# Substitutions in a minibinder against ComK

A small serine, exposed on a loop of the Bacillales protein ComK, is touched by four side chains of the starting minibinder. Beside that loop lies a helix bearing arginines and methionines. All structures and binding effects here are computed rather than measured, and may be mistaken.

Target: MVIVLNGLEGYRHIEWLSIQAVETYETEHYLTRIIASQGVYYSTCRISTFMNRICHLNGSTYEGRVIAARKLLSVLRQPPILIGYSTNTIIAIPFPKADKGSIYLFHRQFTATALEDGTTLIKTHQGSEFIITIGQRAFKRRMDQAEMFFQMMKP

Starting binder: SLSKFLEKAIENSGGLPEEFRQILESLLEKAKRVEAAGPGNKRLTYIFEFNINFNIEEYKDEDDPKEAKKLIKILEELKKLLEKFKNQ

Predicted starting complex, target first:
Amino acid sequence: MVIVLNGLEGYRHIEWLSIQAVETYETEHYLTRIIASQGVYYSTCRISTFMNRICHLNGSTYEGRVIAARKLLSVLRQPPILIGYSTNTIIAIPFPKADKGSIYLFHRQFTATALEDGTTLIKTHQGSEFIITIGQRAFKRRMDQAEMFFQMMKP
Amino acid sequence: SLSKFLEKAIENSGGLPEEFRQILESLLEKAKRVEAAGPGNKRLTYIFEFNINFNIEEYKDEDDPKEAKKLIKILEELKKLLEKFKNQ
């Protein structure tokens, strides 16, 4: 059974999810794939629209969170995005996909293994696997930034 | 001082891309907070140093290295001043 996160009913469902990754996933029917601890979900919305919607559910826009992260981290390019502020600090880390689109990895919701070809294998705790194709030094730098941001923002 | 160096670097940054000026201005704001808190606030100095190092590494392999080398030179000097600040 394919579970789709669209419309009012889909938005209410998102609030229950422990999201681990969100990726561009273009098929005949879907544009975005969502990996959560509860399972795999889909959306007909583009990834940017979906990410902005989860940001709105948490009190502000995606763009506002980008601006805040840039100031807090003194960085301009592709900052990690703070999604939640309560007892669980939730940070989404943007990466390009090799072919087209984006993937957001949720901090501390995956393991990473450096591969001999210079890419990085990601395995979410749910079990989904991805290849991150930016260089391994840049990947580690992004992971270290996300961890520092997490420590800054946790209650 | 950290903030005085950055103020001078920003004033002398004619020709730097706006992106780099924004990074320097953000670092200036943080430098003032670090100076006010003192070198005993290890959390603030760690975060400040991390942000300096992140930008050095982010731009050292830039496709157009001329402007990036200018930014990196400023950040490397700032890093030296931060080491001096930490040893007070």

Every substitution is in the binder, and each mutant is built from and compared with the best design so far.

## Phe54Tyr and Asp63Gly

Phe54, on helix 3, rests against target Val75, Arg141 and Gln145, while the loop residue Asp63 has no steady partner. When both substitutions are applied, contact with the target should strengthen.

Tyr54 keeps the packing and adds a hydrogen bond to Gln145, and Gly63 grazes target Arg77. Binder Asp61 also gains salt bridges to target Arg137 and Arg141. Either substitution could be responsible, and both carry forward.

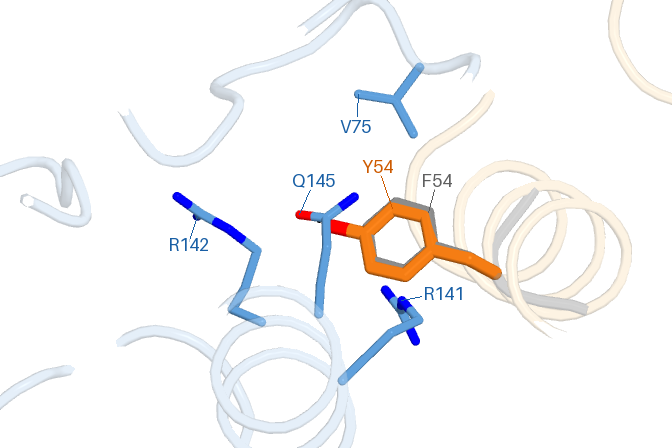
Phe54Tyr, old side chain gray and new orange, with target Val75, Arg141, Arg142 and Gln145 in blue. Dashes in these pictures mark polar contacts in a single prediction; the text goes by what most predictions agree on, which may be fewer bonds.

## Leu27Pro and Phe50Tyr

Leu27, on helix 2, touches target Ser74, and Phe50, on helix 3, lies against target Asp144, Gln145 and Met148. With these substitutions, the modelled complex is much weaker.

Tyr50 adds hydrogen bonds to the target backbone, but Pro27 hardly reaches Ser74 and binder Ser26 loses its bond to target Lys71. Proline may distort the helix, though its effect is not isolated.

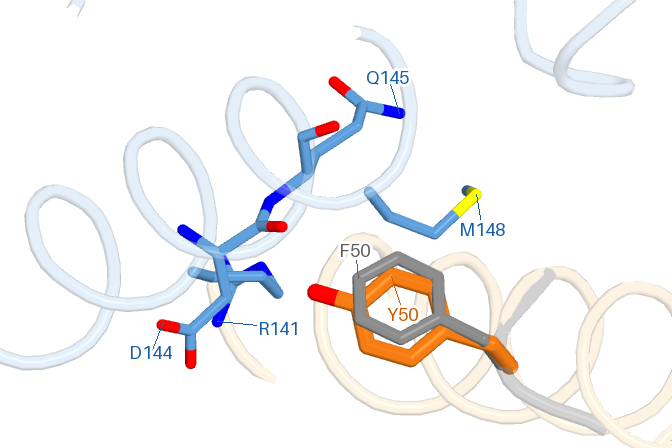
Phe50Tyr with target Asp144, Gln145 and Met148.

## Lys30Ser and Glu76Lys

Lys30, on helix 2, hydrogen-bonds to target Ser74 and the backbone of Lys71 and Leu72. Binder Glu76, on helix 4, has no steady contact. In this variant, the predicted hold is essentially unchanged.

Ser30 only brushes Ser74 and Lys76 stays clear, suggesting that the lysine's bonds are dispensable. Neither substitution is kept.

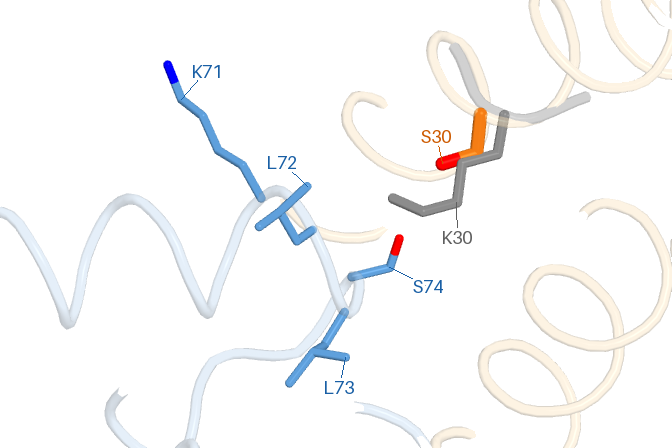
Lys30Ser with target Lys71, Leu72 and Ser74.

## Asn51Gln and Tyr59His

On helix 3, Asn51 meets target Leu73 and Tyr59 leans on target Arg77. Once both are replaced, contact should weaken.

Gln51 adds a hydrogen bond to the backbone of target Leu72, while His59 loses Arg77. The lost aromatic packing may outweigh the new bond.

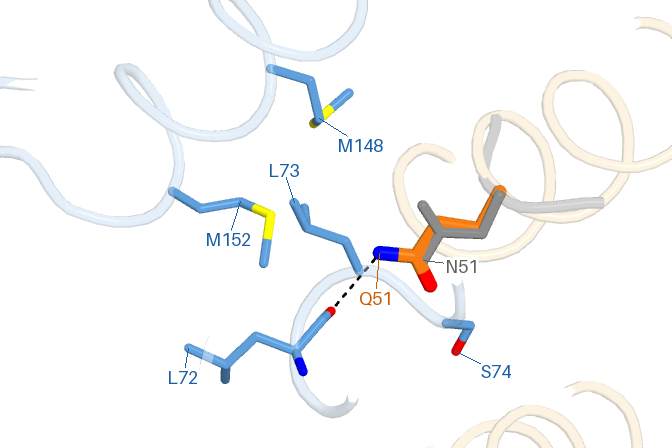
Asn51Gln with target Leu72, Leu73 and Ser74.

## Glu19His

Glu19, on helix 2, touches target Leu76 and forms a salt bridge with Arg77. When histidine is introduced, the computed complex is weaker.

His19 retains only the Leu76 contact, probably because a mostly neutral ring cannot replace a carboxylate beside arginine.

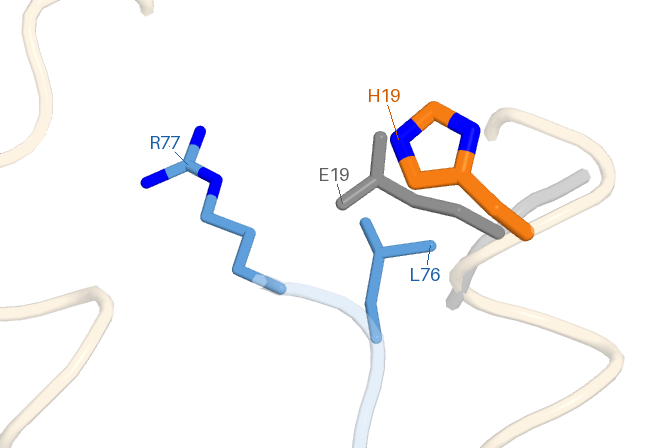
Glu19His with target Leu76 and Arg77.

## Asp61Tyr

Asp61, on helix 3, pairs with target Arg137 and Arg141. In the Asp61Tyr variant, the predicted hold is far weaker.

Tyr61 lies against Arg137 but forms neither salt bridge. These neighboring positive charges appear to need an acidic partner.

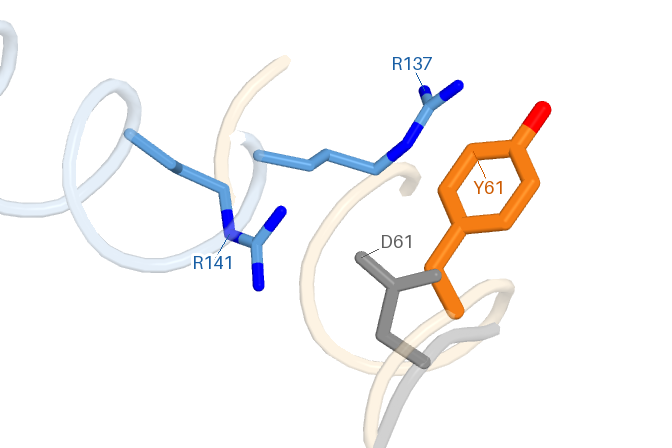
Asp61Tyr with target Arg137 and Arg141.

## Glu58Ile

Glu58, on helix 3, also forms a salt bridge with target Arg141. When Glu58Ile is applied, contact should weaken.

Ile58 scarcely reaches the arginine, and a hydrocarbon side chain presumably cannot make up for the missing charge.

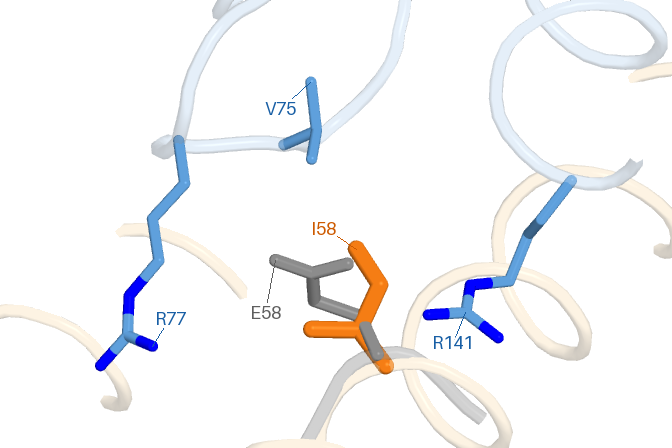
Glu58Ile with target Val75, Arg77 and Arg141.

## Leu71Phe

Binder Leu71, on helix 4, has no steady contact with ComK. When phenylalanine is introduced, the modelled complex is tighter.

Phe71 also stays off the target, although binder Ile23 now meets target Leu76. The ring might adjust the binder's internal packing, but the contacts do not establish a cause. Leu71Phe carries forward.

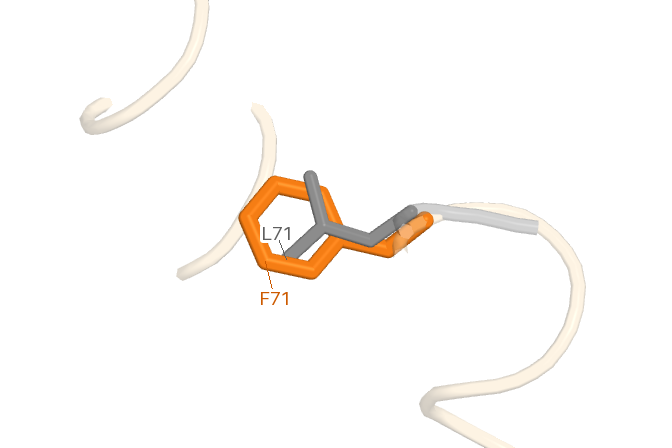
Leu71Phe, with no target residue near enough to draw.

## Leu27Met and Glu62Pro

Leu27 rests on target Ser74, and Glu62, on helix 3, makes a backbone hydrogen bond with target Arg77. In this variant, the predicted hold is much weaker.

Met27 still meets Ser74, whereas Pro62 loses contact. Proline lacks an amide hydrogen and may disturb the helix end, though methionine could contribute too.

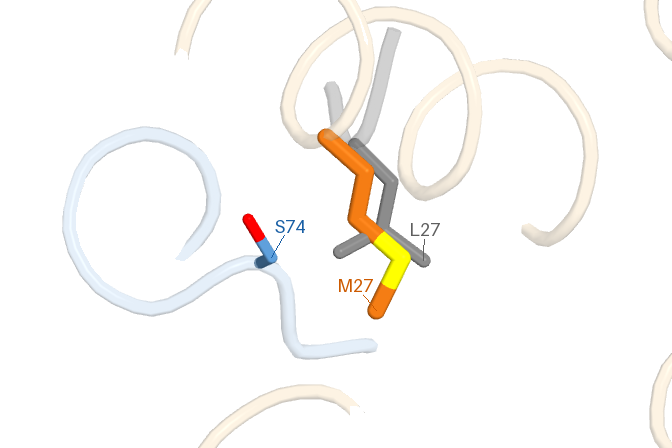
Leu27Met with target Ser74.

## Ile47Met and Asn55His

On helix 3, Ile47 touches target Met148 and Met152, and Asn55 hydrogen-bonds to the backbone of target Ser74. With both substitutions applied, contact should weaken sharply.

Met47 loses Met148. His55 keeps its bond and reaches target Val75, but binder Ser26, Asn51 and Glu62 all lose contacts. The new shapes may together unsettle the fit.

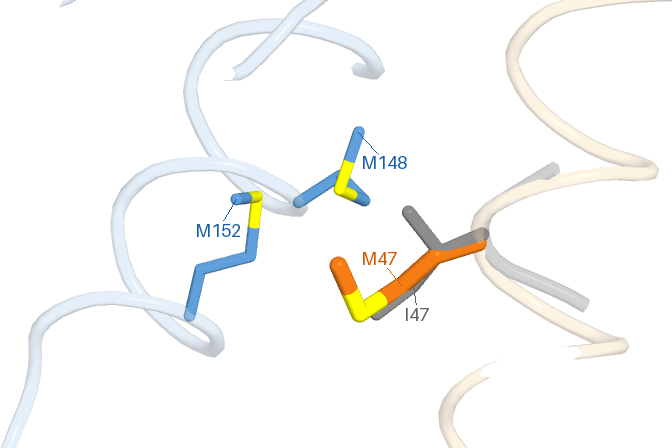
Ile47Met with target Met148 and Met152.

## Arg43Tyr and Asp61Leu

Arg43, on helix 3, grazes target Gln151 and Met152, while Asp61 bridges target Arg137 and Arg141. When these substitutions are introduced, the computed complex is far weaker.

Tyr43 only brushes Met152, and Leu61 forms neither salt bridge. This fits the loss with Asp61Tyr, although position 43 may share the cost.

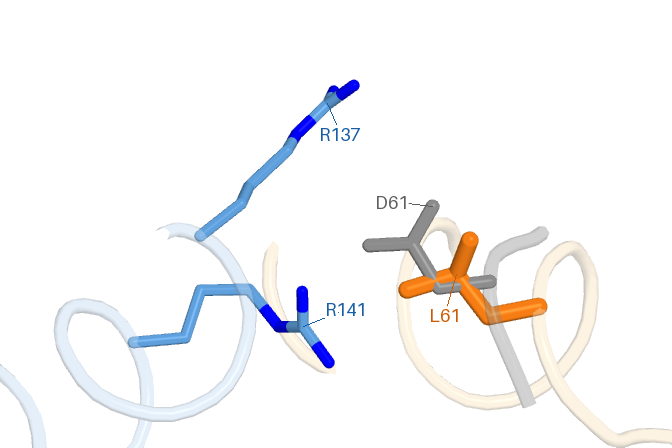
Asp61Leu with target Arg137 and Arg141.

## Glu19Asp and Ile23Val

Glu19 and Ile23, on helix 2, both touch target Leu76, and Ile23 also meets Val75. In this variant, the predicted hold is weaker.

Both shorter side chains keep those partners, Val23 adds target Ser74, and binder Glu62 loses its bond to target Arg77. The contacts offer no clear explanation.

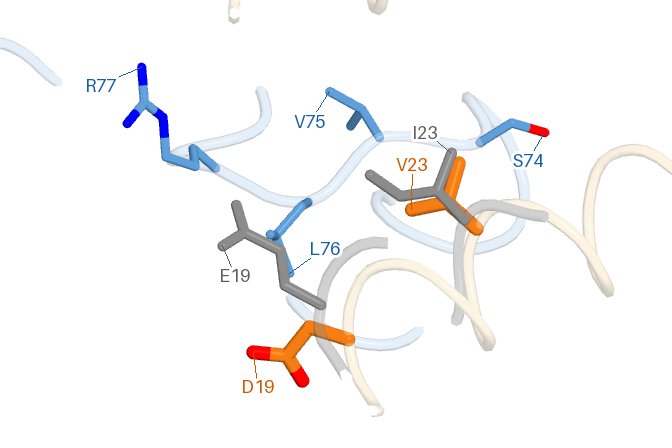
Glu19Asp and Ile23Val with target Ser74, Val75, Leu76 and Arg77.

## Ser26Ala and Glu62Pro

Ser26, on helix 2, hydrogen-bonds to target Ser74 and the Lys71 backbone, while Glu62 has its backbone bond with target Arg77. When both are replaced, contact should weaken greatly.

No reliable binding arrangement emerges, so new contacts cannot be assigned. Either the missing hydroxyl or the proline could be at fault.

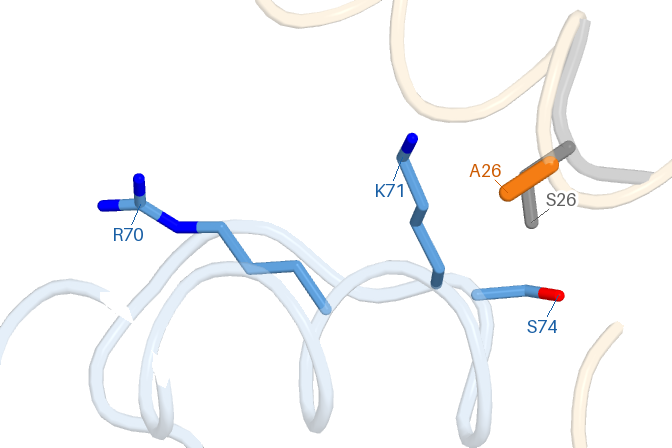
Ser26Ala with target Arg70, Lys71 and Ser74.

## Lys30Ser and Asp61Glu

Lys30 bonds to target Ser74 and the Lys71 backbone, and Asp61 pairs with target Arg137 and Arg141. With these substitutions, the modelled complex is about as tight as before.

Ser30 gives up its hydrogen bonds, while Glu61 preserves both salt bridges. Charge seems to matter more than length at 61. The mutant is not kept.

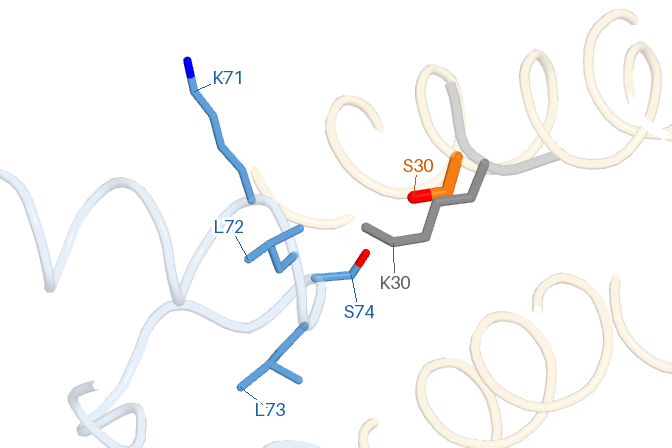
Lys30Ser with target Lys71, Leu72 and Ser74.

## Lys30Arg

Lys30 again starts with its bonds to target Lys71 and Ser74. In the Lys30Arg variant, the predicted hold is about the same.

Arg30 skims target Lys71, Leu72, Ser74 and Met152 without hydrogen bonding, further evidence of a tolerant position. Lysine stays.

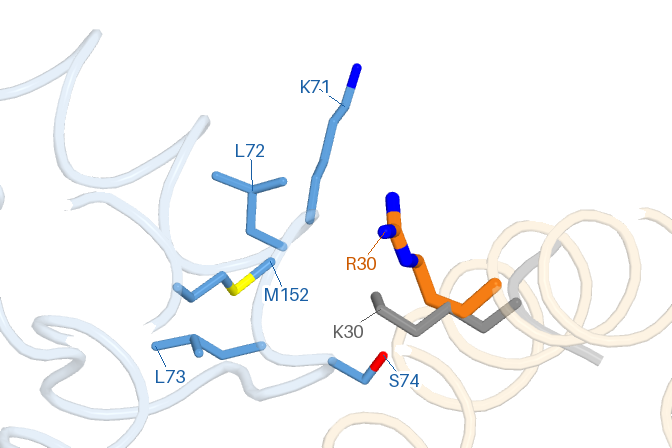
Lys30Arg with target Lys71, Leu72, Ser74 and Met152.

## Lys30Ser and Asn51Lys

Lys30 bonds to target Lys71 and Ser74, and Asn51 touches target Leu73. When both substitutions are applied, contact should strengthen.

Ser30 only grazes Ser74. Lys51 lies along Leu73 and Ser74 and bonds to the backbone of target Leu72. Its long chain may suit space vacated by Lys30, but neither substitution is tested alone, and Gln51 makes the same bond in a mutant predicted to be weaker. Both carry forward.

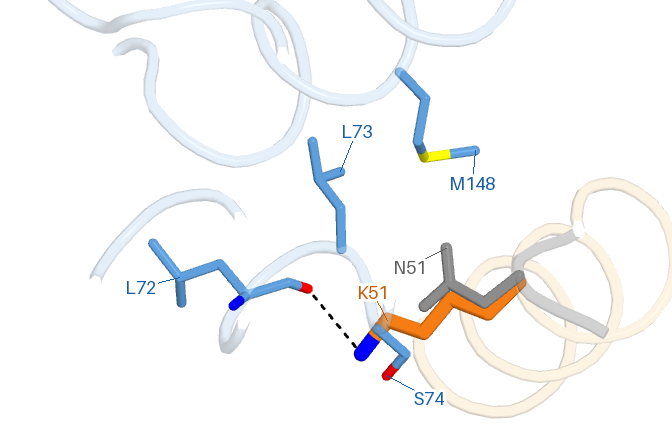
Asn51Lys with target Leu72, Leu73 and Ser74.

## Tyr46Phe and Glu62Asp

Tyr46, on helix 3, rests on target Met148, while Glu62 now only skims target Arg77, Ala138 and Arg141. When these substitutions are introduced, the computed complex is little different.

Phe46 keeps Met148, suggesting that the ring suffices. Asp62 gains a backbone bond with Arg77 and a salt bridge to Arg141, without evident benefit. Neither is kept.

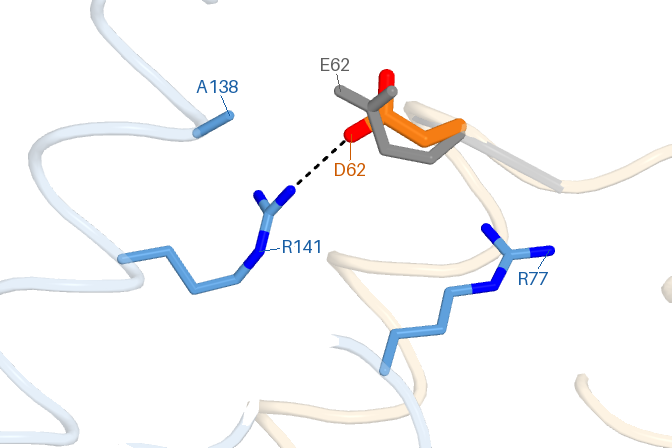
Glu62Asp with target Arg77, Ala138 and Arg141.

## The resulting design

The best design overall carries Lys30Ser, Asn51Lys, Phe54Tyr, Asp63Gly and Leu71Phe. It is predicted to bind far better than the starting design, with a confidently modelled interface.

Final binder: SLSKFLEKAIENSGGLPEEFRQILESLLESAKRVEAAGPGNKRLTYIFEFKINYNIEEYKDEGDPKEAKKFIKILEELKKLLEKFKNQ

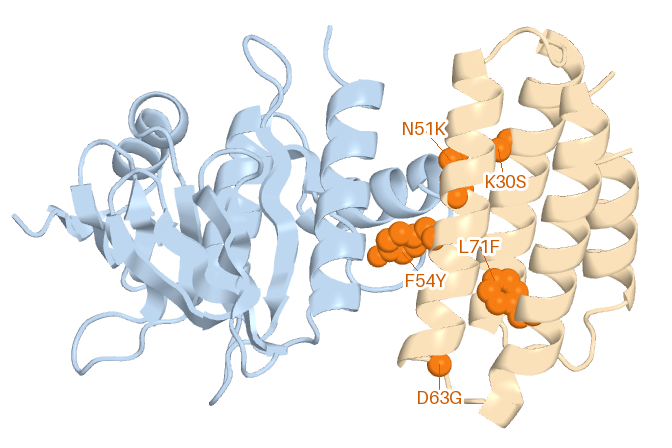
The final complex, target pale blue and binder pale orange, with substituted side chains as orange spheres.

## What ComK wants from a binder

The predictions favor acids facing the target's arginines: aspartate or glutamate at binder position 61 for Arg137 and Arg141, Glu58 for Arg141 and Arg77, and Glu19 for Arg77.

Along the target helix, they favor an aromatic ring at binder 46, with Ile47 and Phe50, around Met148, and Tyr54 against Gln145. Around the target loop, the favored design offers hydrogen bonds from Ser26, Lys51 and Asn55 and packing from Ile23, Leu27 and Tyr59. Much of that support comes from paired substitutions. Position 30 appears tolerant, and Phe71 seems to help from outside the interface.

The predictions argue against uncharged replacements at 19, 58 and 61 and, less certainly, against proline at helical positions 27 and 62.